The target was a CBS domain-containing protein from Oxalobacteraceae.

Target sequence: MNLATDACLAPIASLMQPLASSVTLDQTIQEVEALLAQRHVSAAPVRSTGGSLLGIITSGDLLRFHASGKDAAQVKVWEICHYRPLEVAPDVSIKEVAALMADRGIHHAVVAQDGKVEGIVSSLDFVRLVAKA

Starting antibody Fv, numbered sequentially along each chain: VH: EVQLQESGPSLVKPSQTLSLTCSVTGDAARDPEWSWIRKFPGNKLEYMGYIFGGIRTYYHPSLKSRISITRDTSKNQYYLQLNSVTTEDTATYYCASGAPYVWGAGTTVTVSS VL: DIVLTQSPATLSVTPGDSVSLSCRASQSVENFLHWYQQKSHESPRLLIKYASTLESGIPSRFSGSGSGTDFTLSINSVETEDFGMYFCQQIFNAPSTFGGGTKLEIK

The predicted pose of the binder on its target:
């Protein structure tokens, strides 16, 4: 029995970071930067004004934004966020989510069910899982 | 400055389709998300749904089988279509932009035979 | 769906009074709650966004407080133009929902 193999069969909900850092379309990049830094996270899910998931905004998006030279206080989340994030249900296995992220070359996935955002998982979360094995 | 104006019929018969237009002028035309909200007699508000990016929609579960929200980007217009209406669909209908909400003036629709 | 319960349903006051309106959510909405004013024959106007942020152009006598499940809109020294309906809205989870409203009326 391999503990790392058994851990990969667990639901992605057991690996995700808790929902604490959602943003909305009309928040500024300056506000998002402060939230990500304060919460020590690399991404946040983006809510619609109707309360549903629309996308994600990542530290990579912020890096590309700052390379543009635009004013973070004047640019809103909807102008730079990823339009169609990978969304997975909480009960999908860690192994399956890792495979999807690797196949698509992406570093974040949103964990959500029925329009309710429950958390986010990053590549680092998988690294931490392996390191603990 | 942003202006939103709803237009369409004020009276619709039961079982027909309600079709409304939201016309947008000003800087709000750049907003990515457009919503329809209705206010029933008695001041109860219901969020009906949105269109985002001109293609991605969300619909209230109770309306999902009969609602459609669409966009014509060349005209800066957004549309609500509600099929198979009943007297319970009598309401004032608002369109709204999403950043933060700017609401149209509203248009009252009565559903009666 | 997240239910928002507003109280009182009607609040009768004299201009100059200070008032507080309550909105309670059936589950936590964090700070994803907005307050609107709607006067007769007008569209709703956003007053407070994200529980406590005053919208540009709204008089400073309006303020919002709370987080999680319990929220308050306060009006310090009500003016005659403040009479009308007040609604809260949550945008935490779909579908977005509204409270039943509080009518602020002249005594």
């Amino acid at each position: 029995m391999n503990l790392a193999t058994d851990a990969c069969l667990a639901p992605i909900a057991s690996l995700m970071q808790p929902l604490a850092s959602s943003v909305t379309l009309d928040q500024t990049i300056q506000e998002v930067e402060a939230l990500l830094a304060q919460r020590h996270v690399s991404a946040a899910p983006v809510r619609s004004t109707g309360g549903s998931l629309l996308g994600i905004i990542t530290s990579g998006d912020l890096l590309r934004f700052h390379a543009s030279g635009k004013d973070a206080a004047q640019v809103k989340v909807w102008e730079i966020c990823h339009y169609r994030p990978l969304e997975v249900a909480p009960d999908v296995s860690i192994k399956e989510v890792a495979a999807l992220m690797a196949d698509r070359g992406i570093h974040h996935a949103v964990v959500a069910q029925d329009g309710k955002v429950e958390g986010i998982v990053s590549s680092l979360d998988f690294v931490r899982l392996v390191a603990k094995a | 400055e942003v202006q939103l104006q709803e237009s369409g019929p004020s009276l619709v018969k039961p079982s027909q389709t309600l079709s409304l237009t939201c016309s947008v002028t000003g800087d709000a035309a750049r907003d990515p998300e457009w919503s329809w909200i209705r206010k029933f007699p008695g001041n109860k508000l219901e969020y009906m749904g949105y269109i985002f990016g001109g293609i991605r929609t969300y619909y209230h579960p109770s309306l999902k089988s009969r609602i459609s929200i669409t966009r014509d980007t060349s005209k800066n217009q957004y549309y609500l279509q509600l099929n198979s209406v009943t007297t319970e669909d009598t309401a004032t209908y608002y369109c709204a932009s999403g950043a933060p909400y700017v609401w149209g003036a509203g248009t009252t629709v009565t559903v009666s035979s | 769906d997240i239910v928002l319960t507003q109280s009182p349903a009607t609040l009768s006051v004299t201009p100059g009074d200070s008032v507080s309106l309550s909105c309670r959510a059936s589950q936590s909405v964090e700070n994803f709650l907005h307050w609107y004013q709607q006067k007769s024959h007008e569209s709703p106007r956003l007053l407070i966004k994200y529980a406590s942020t005053l919208e540009s152009g709204i008089p400073s006598r309006f303020s919002g407080s709370g987080s999680g499940t319990d929220f308050t809109l306060s009006i310090n020294s009500v003016e005659t133009e403040d009479f009308g309906m007040y609604f809260c809205q949550q945008i935490f989870n779909a579908p977005s929902t509204f409270g039943g409203g509080t009518k602020l009326e002249i005594k």

All structures and binding effects described here were computed, not measured.

The first variant combined VH R30Y, S35G and Y101T. VH Tyr101 had packed against and hydrogen-bonded to target Thr49, while VH Arg30 and Ser35 had only grazed target Trp78 and Thr49, respectively. Predicted affinity fell, and the starting sequence remained the working design. VH Tyr30 packed on Trp78, but neither smaller residue reached the target steadily, so a weaker hold on Thr49 was a likely cause.

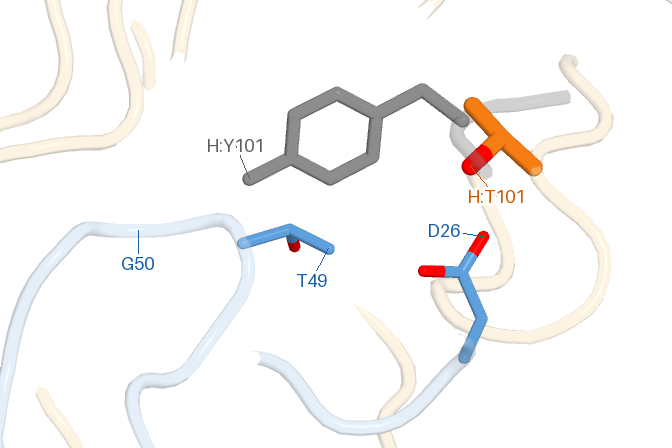
VH Y101T near target Asp26, Thr49 and Gly50, with the old side chain gray, the new one orange and target residues blue. Each close-up shows one of several predicted models, with close polar atoms joined by dashes; the text follows the consensus of the predictions, so the two can differ.

VH P32R and VL A94S came next. VH Pro32 had rested on target Trp78, and VL Ala94 had lain against target Gly51 and Ser52, hydrogen-bonding backbone to backbone with Gly51. The predicted loss was large, and both were dropped. No reliable binding arrangement emerged, leaving the cause unclear, though removing proline's rigid ring may have loosened CDR-H1.

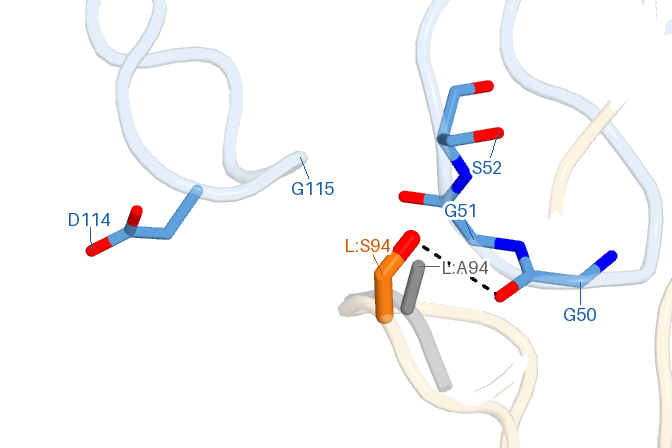
VL A94S beside target Gly50, Gly51 and Ser52.

Another variant carried VH E33Q with VL Y50S and P95E. VH Glu33 had packed against target Leu25, Ser48 and Thr49, hydrogen-bonding to Thr49's side chain and backbone. VL Tyr50 had packed and hydrogen-bonded at target Thr24 and Asp26, and VL Pro95 had brushed target Gly50. Predicted affinity was far lower, and the variant was discarded. Its placement was uncertain, plausibly because two well-connected residues had changed together.

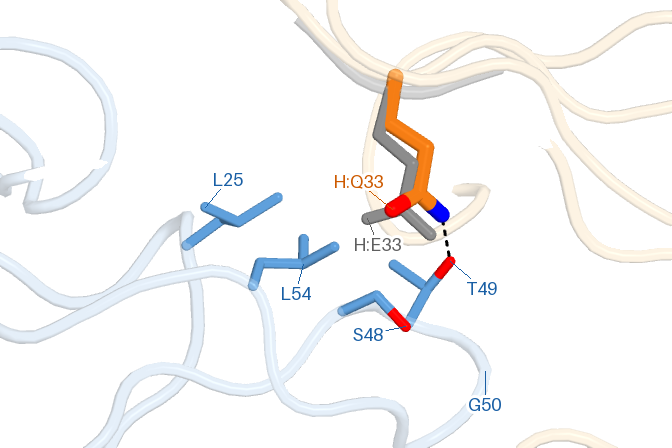
VH E33Q with target Leu25, Ser48 and Thr49.

VH A28S was then joined with VL Y50R and N93E. VH Ala28 had made no lasting contact, VL Tyr50 had held target Thr24 and Asp26, and VL Asn93 had skimmed target Gly50 and Gly51. Predicted affinity rose, and this became the working design. VL Arg50 kept a hydrogen bond to Thr24, formed a salt bridge with Asp26 and packed on target Gln27. VL Glu93 paired with target Lys116, while VH Ser28 stayed unengaged. Complementary charges probably helped, as might new hydrogen bonds from VH Tyr47 and VL Gln89 to target Thr49.

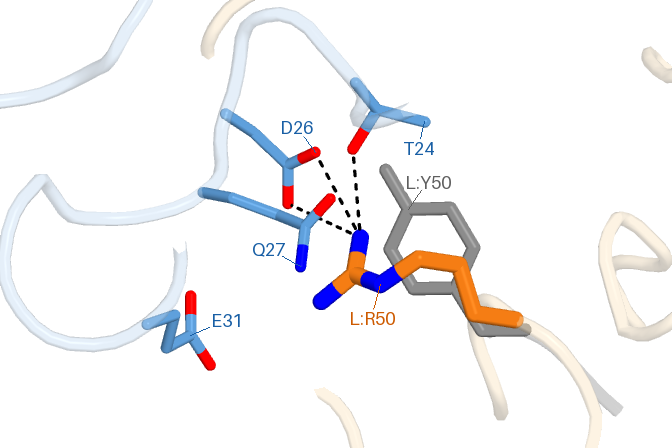
VL Y50R among target Thr24, Asp26, Gln27 and Glu31.

The next replacements were VH E33N, VH Y101R and VL F32W. VH Glu33 and Tyr101 had both contacted target Thr49, and VL Phe32 had packed against target Ser22, Thr24 and Arg47. Predicted affinity fell sharply, so none was kept. The complex could not be modelled with confidence. Like glutamine earlier, asparagine removed the charge of VH Glu33, suggesting that this carboxylate mattered, although neither replacement was tested alone.

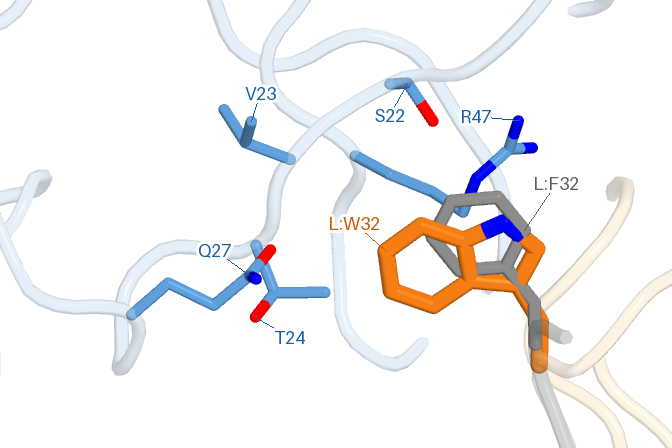
VL F32W near target Ser22, Thr24 and Arg47.

VH P100R was paired with VL F92W. VH Pro100 had lacked stable contact, whereas VL Phe92 had packed on target Arg47 and hydrogen-bonded to it through its own backbone. The result was a predicted gain, and both entered the working design. VL Trp92 preserved those interactions and also reached target Leu19. Since VH Arg100 made no steady contact, the broader indole ring was the likelier contributor.

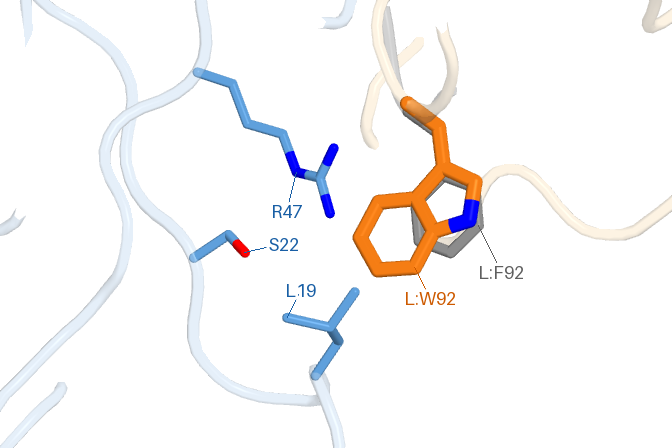
VL F92W with target Leu19, Ser22 and Arg47.

VL E30D and I91V each shortened a side chain. VL Glu30 had no regular partner, and VL Ile91 had packed on target Thr49. Predicted affinity was essentially unchanged, and the working design stood. VL Val91 still met Thr49, and VL Asp30 only grazed target Ala20, consistent with conservative replacements that disturbed little.

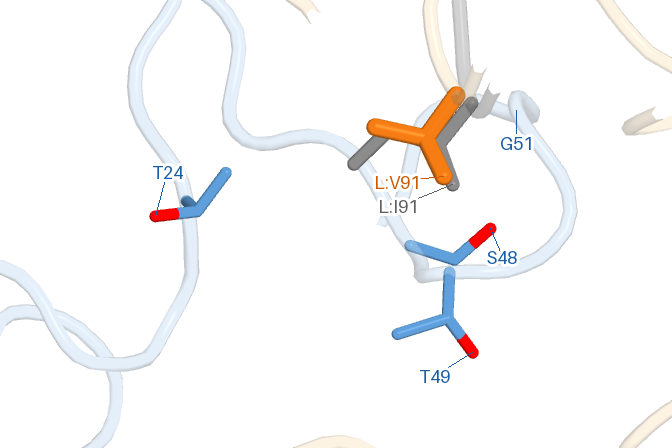
VL I91V near target Thr24, Ser48 and Thr49.

A further variant contained VH Y58E, VH Y101S and VL K49D. VH Tyr58 had lightly touched target Gly50 and Ser52. VH Tyr101 had packed on target Asp26 and Thr49 and hydrogen-bonded to Asp26, with which VL Lys49 formed a salt bridge. Predicted affinity was lower, and the set was dropped. VH Glu58 hydrogen-bonded to Ser52, but VH Ser101 scarcely reached Asp26, VL Asp49 disengaged, and VL Arg50 switched its salt bridge to target Glu31. Stripping Asp26 of partners while placing a like charge nearby probably explained the loss.

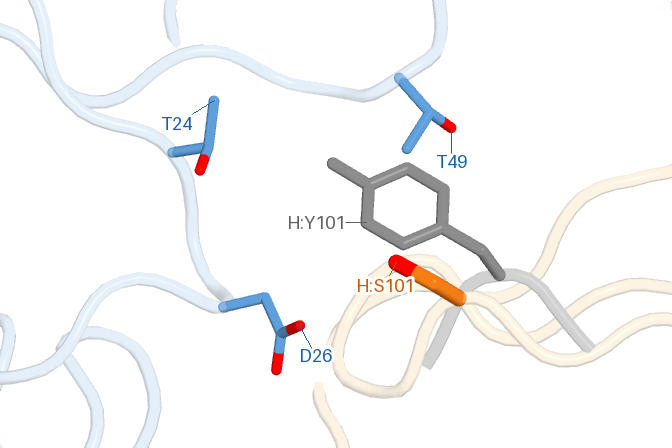
VH Y101S with target Thr24, Asp26 and Thr49.

VH G53K was tried with VL E30D and F32L. VH Gly53 and VL Glu30 had no persistent contacts, while VL Phe32 had lain against target Ser22, Thr24 and Arg47. Predicted affinity was higher, and all three were carried forward. VH Lys53 packed on target Tyr83, VL Leu32 retained Ser22 and Arg47, and VL Asp30 formed a salt bridge with target Arg39, although VL Glu93 lost its bridge to target Lys116. E30D had not paired with Arg39 earlier, so the smaller neighboring leucine may have enabled it.

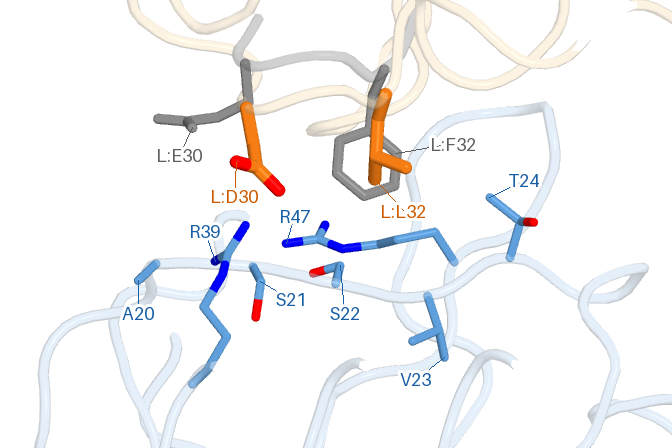
VL F32L and E30D near target Ser22, Thr24, Arg39 and Arg47.

Three aromatic residues changed in VH Y50H, VH Y101V and VL W92Y. VH Tyr50 had packed on target Ser48 and Leu54 and hydrogen-bonded to Ser52. VH Tyr101 had held target Asp26, and VL Trp92 had covered target Leu19, Ala20 and Ser21. A predicted loss followed, leaving the working design as it was. VH His50 made only glancing contacts, VH Val101 had no steady partner, and VL Tyr92 kept just the backbone hydrogen bond to target Arg47. The smaller side chains apparently covered too little surface, and hydrogen bonds from VH Ser35 and Tyr47 to target Thr49 also disappeared.

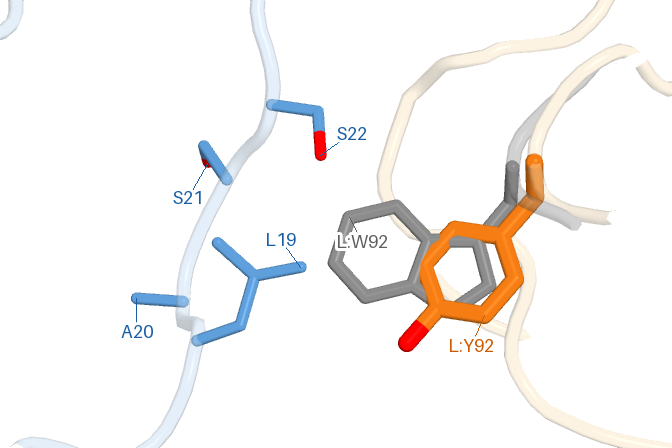
VL W92Y beside target Leu19, Ala20, Ser21 and Ser22.

VH P32E, VH R56K and VL P95I followed. VH Pro32 had packed on target Trp78, and VL Pro95 had brushed target Gly50. VH Arg56 had packed on target Leu54 and hydrogen-bonded to the backbone of Leu53, Leu54 and Tyr83. Predicted affinity fell, and the variant was set aside. VH Glu32 left Trp78, VH Lys56 bonded only to Leu53, and VL Ile95 remained marginal. Losing the packing on Trp78, or the loop rigidity supplied by either proline, may have been responsible.

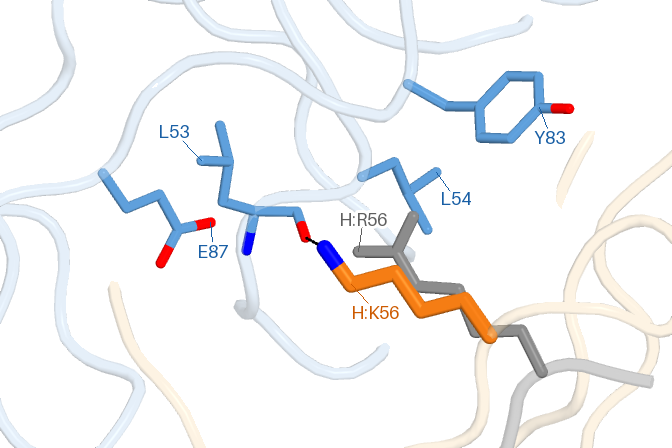
VH R56K with target Leu53, Leu54 and Tyr83.

The next variant held VH G98T with VL D30W and S96Y. VH Gly98 had grazed target Thr49, VL Asp30 had paired with target Arg39, and VL Ser96 had hydrogen-bonded to the backbone of target Thr49 and Gly50. Predicted affinity was much lower, and none was retained. VH Thr98 hydrogen-bonded to Thr49, VL Trp30 packed on target Ala20, and VL Tyr96 spread over target Gly50 to Ser52. However, the Arg39 salt bridge vanished, as did the bonds from VH Ser35 and Tyr47 to Thr49. Added bulk probably disrupted the fit around this loop.

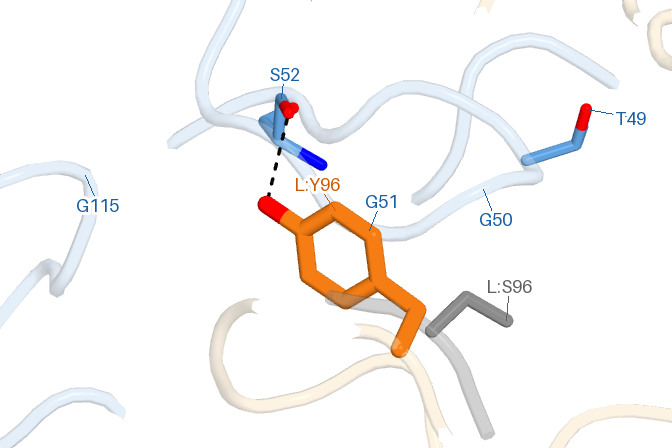
VL S96Y along target Thr49, Gly50, Gly51 and Ser52.

VH A29S was combined with VH R56K and VL I91V. VH Ala29 had no stable contact, VH Arg56 had bonded to the backbone of target Leu53, Leu54 and Tyr83, and VL Ile91 had packed on target Thr24 and Thr49. Predicted affinity rose, making this the working design. VH Ser29 remained unengaged, VH Lys56 held only Leu53, and VL Val91 only Thr49. These contacts did not explain the gain, though VL Leu32 now reached Thr24 and VL Glu93 regained target Lys116. Lysine at VH 56 was evidently tolerated, pointing toward the proline replacements in its earlier variant.

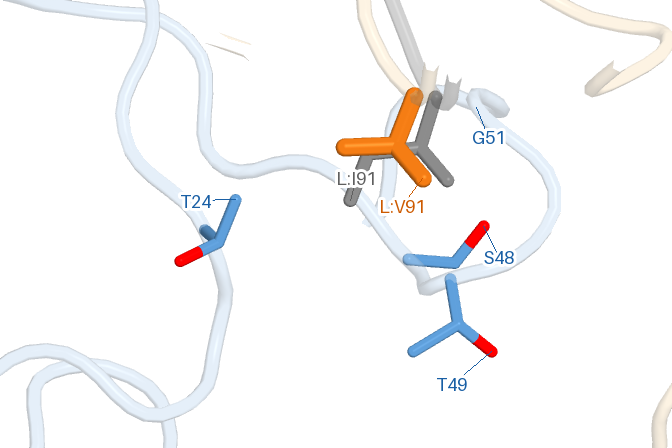
VL I91V with target Thr24, Thr49 and Gly51.

VH F52I was paired with VL W92Y. VH Phe52 had packed on target Leu54 and Tyr83, and VL Trp92 had spanned target Leu19 to Ser22. There was a large predicted loss, and both were dropped. VH Ile52 kept the same partners, but VL Tyr92 again retained only its backbone bond to target Arg47, and VL Asp30 lost target Arg39. The repeated loss of packing implicated W92Y, though F52I may have contributed.

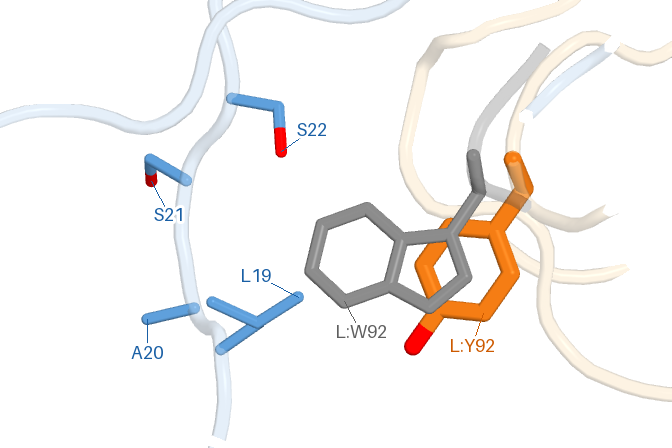
VL W92Y near target Leu19, Ala20, Ser21 and Ser22.

The best design overall was the working design completed by VH A29S, VH R56K and VL I91V. It also carried VH A28S, G53K and P100R and VL E30D, F32L, Y50R, F92W and N93E. Its interface was modelled confidently, and its predicted affinity was far higher than at the start.

Final sequence: VH: EVQLQESGPSLVKPSQTLSLTCSVTGDSSRDPEWSWIRKFPGNKLEYMGYIFKGIKTYYHPSLKSRISITRDTSKNQYYLQLNSVTTEDTATYYCASGARYVWGAGTTVTVSS VL: DIVLTQSPATLSVTPGDSVSLSCRASQSVDNLLHWYQQKSHESPRLLIKRASTLESGIPSRFSGSGSGTDFTLSINSVETEDFGMYFCQQVWEAPSTFGGGTKLEIK

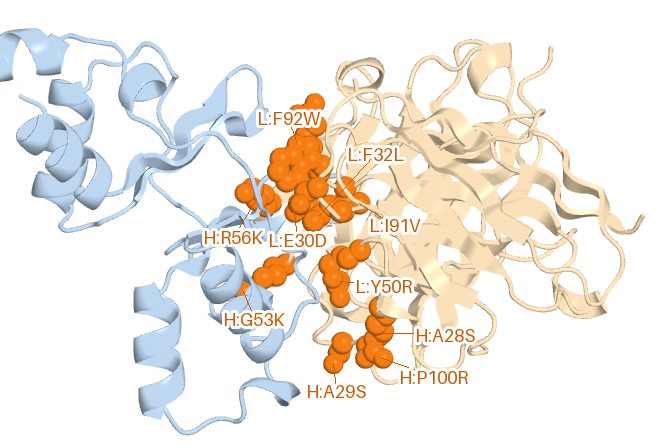
The final complex, with the target pale blue, the binder pale orange and side chains that differ from the start as orange spheres.

The predictions favored a close polar fit around the target's Ser48 to Ser52 loop. VH Glu33, Ser35 and Tyr47 and VL Gln89 hydrogen-bonded to Thr49, while small VL Ala94 and Ser96 met the loop's backbone. Around this center, they favored complementary charges: VL Lys49 and Arg50 for target Asp26, supported by VH Tyr101, with VL Asp30 for target Arg39 and VL Glu93 for target Lys116. Rings supplied much of the packing, with VL Trp92 over target Leu19 to Ser22, VH Tyr50 and Phe52 on target Leu54, and VH Pro32 on target Trp78.

Although replacements were always tested in groups, the predictions argued against neutralizing VH Glu33, replacing VH Pro32 or Tyr101, shrinking VL Trp92, putting an acid near target Asp26, or crowding the Thr49 loop.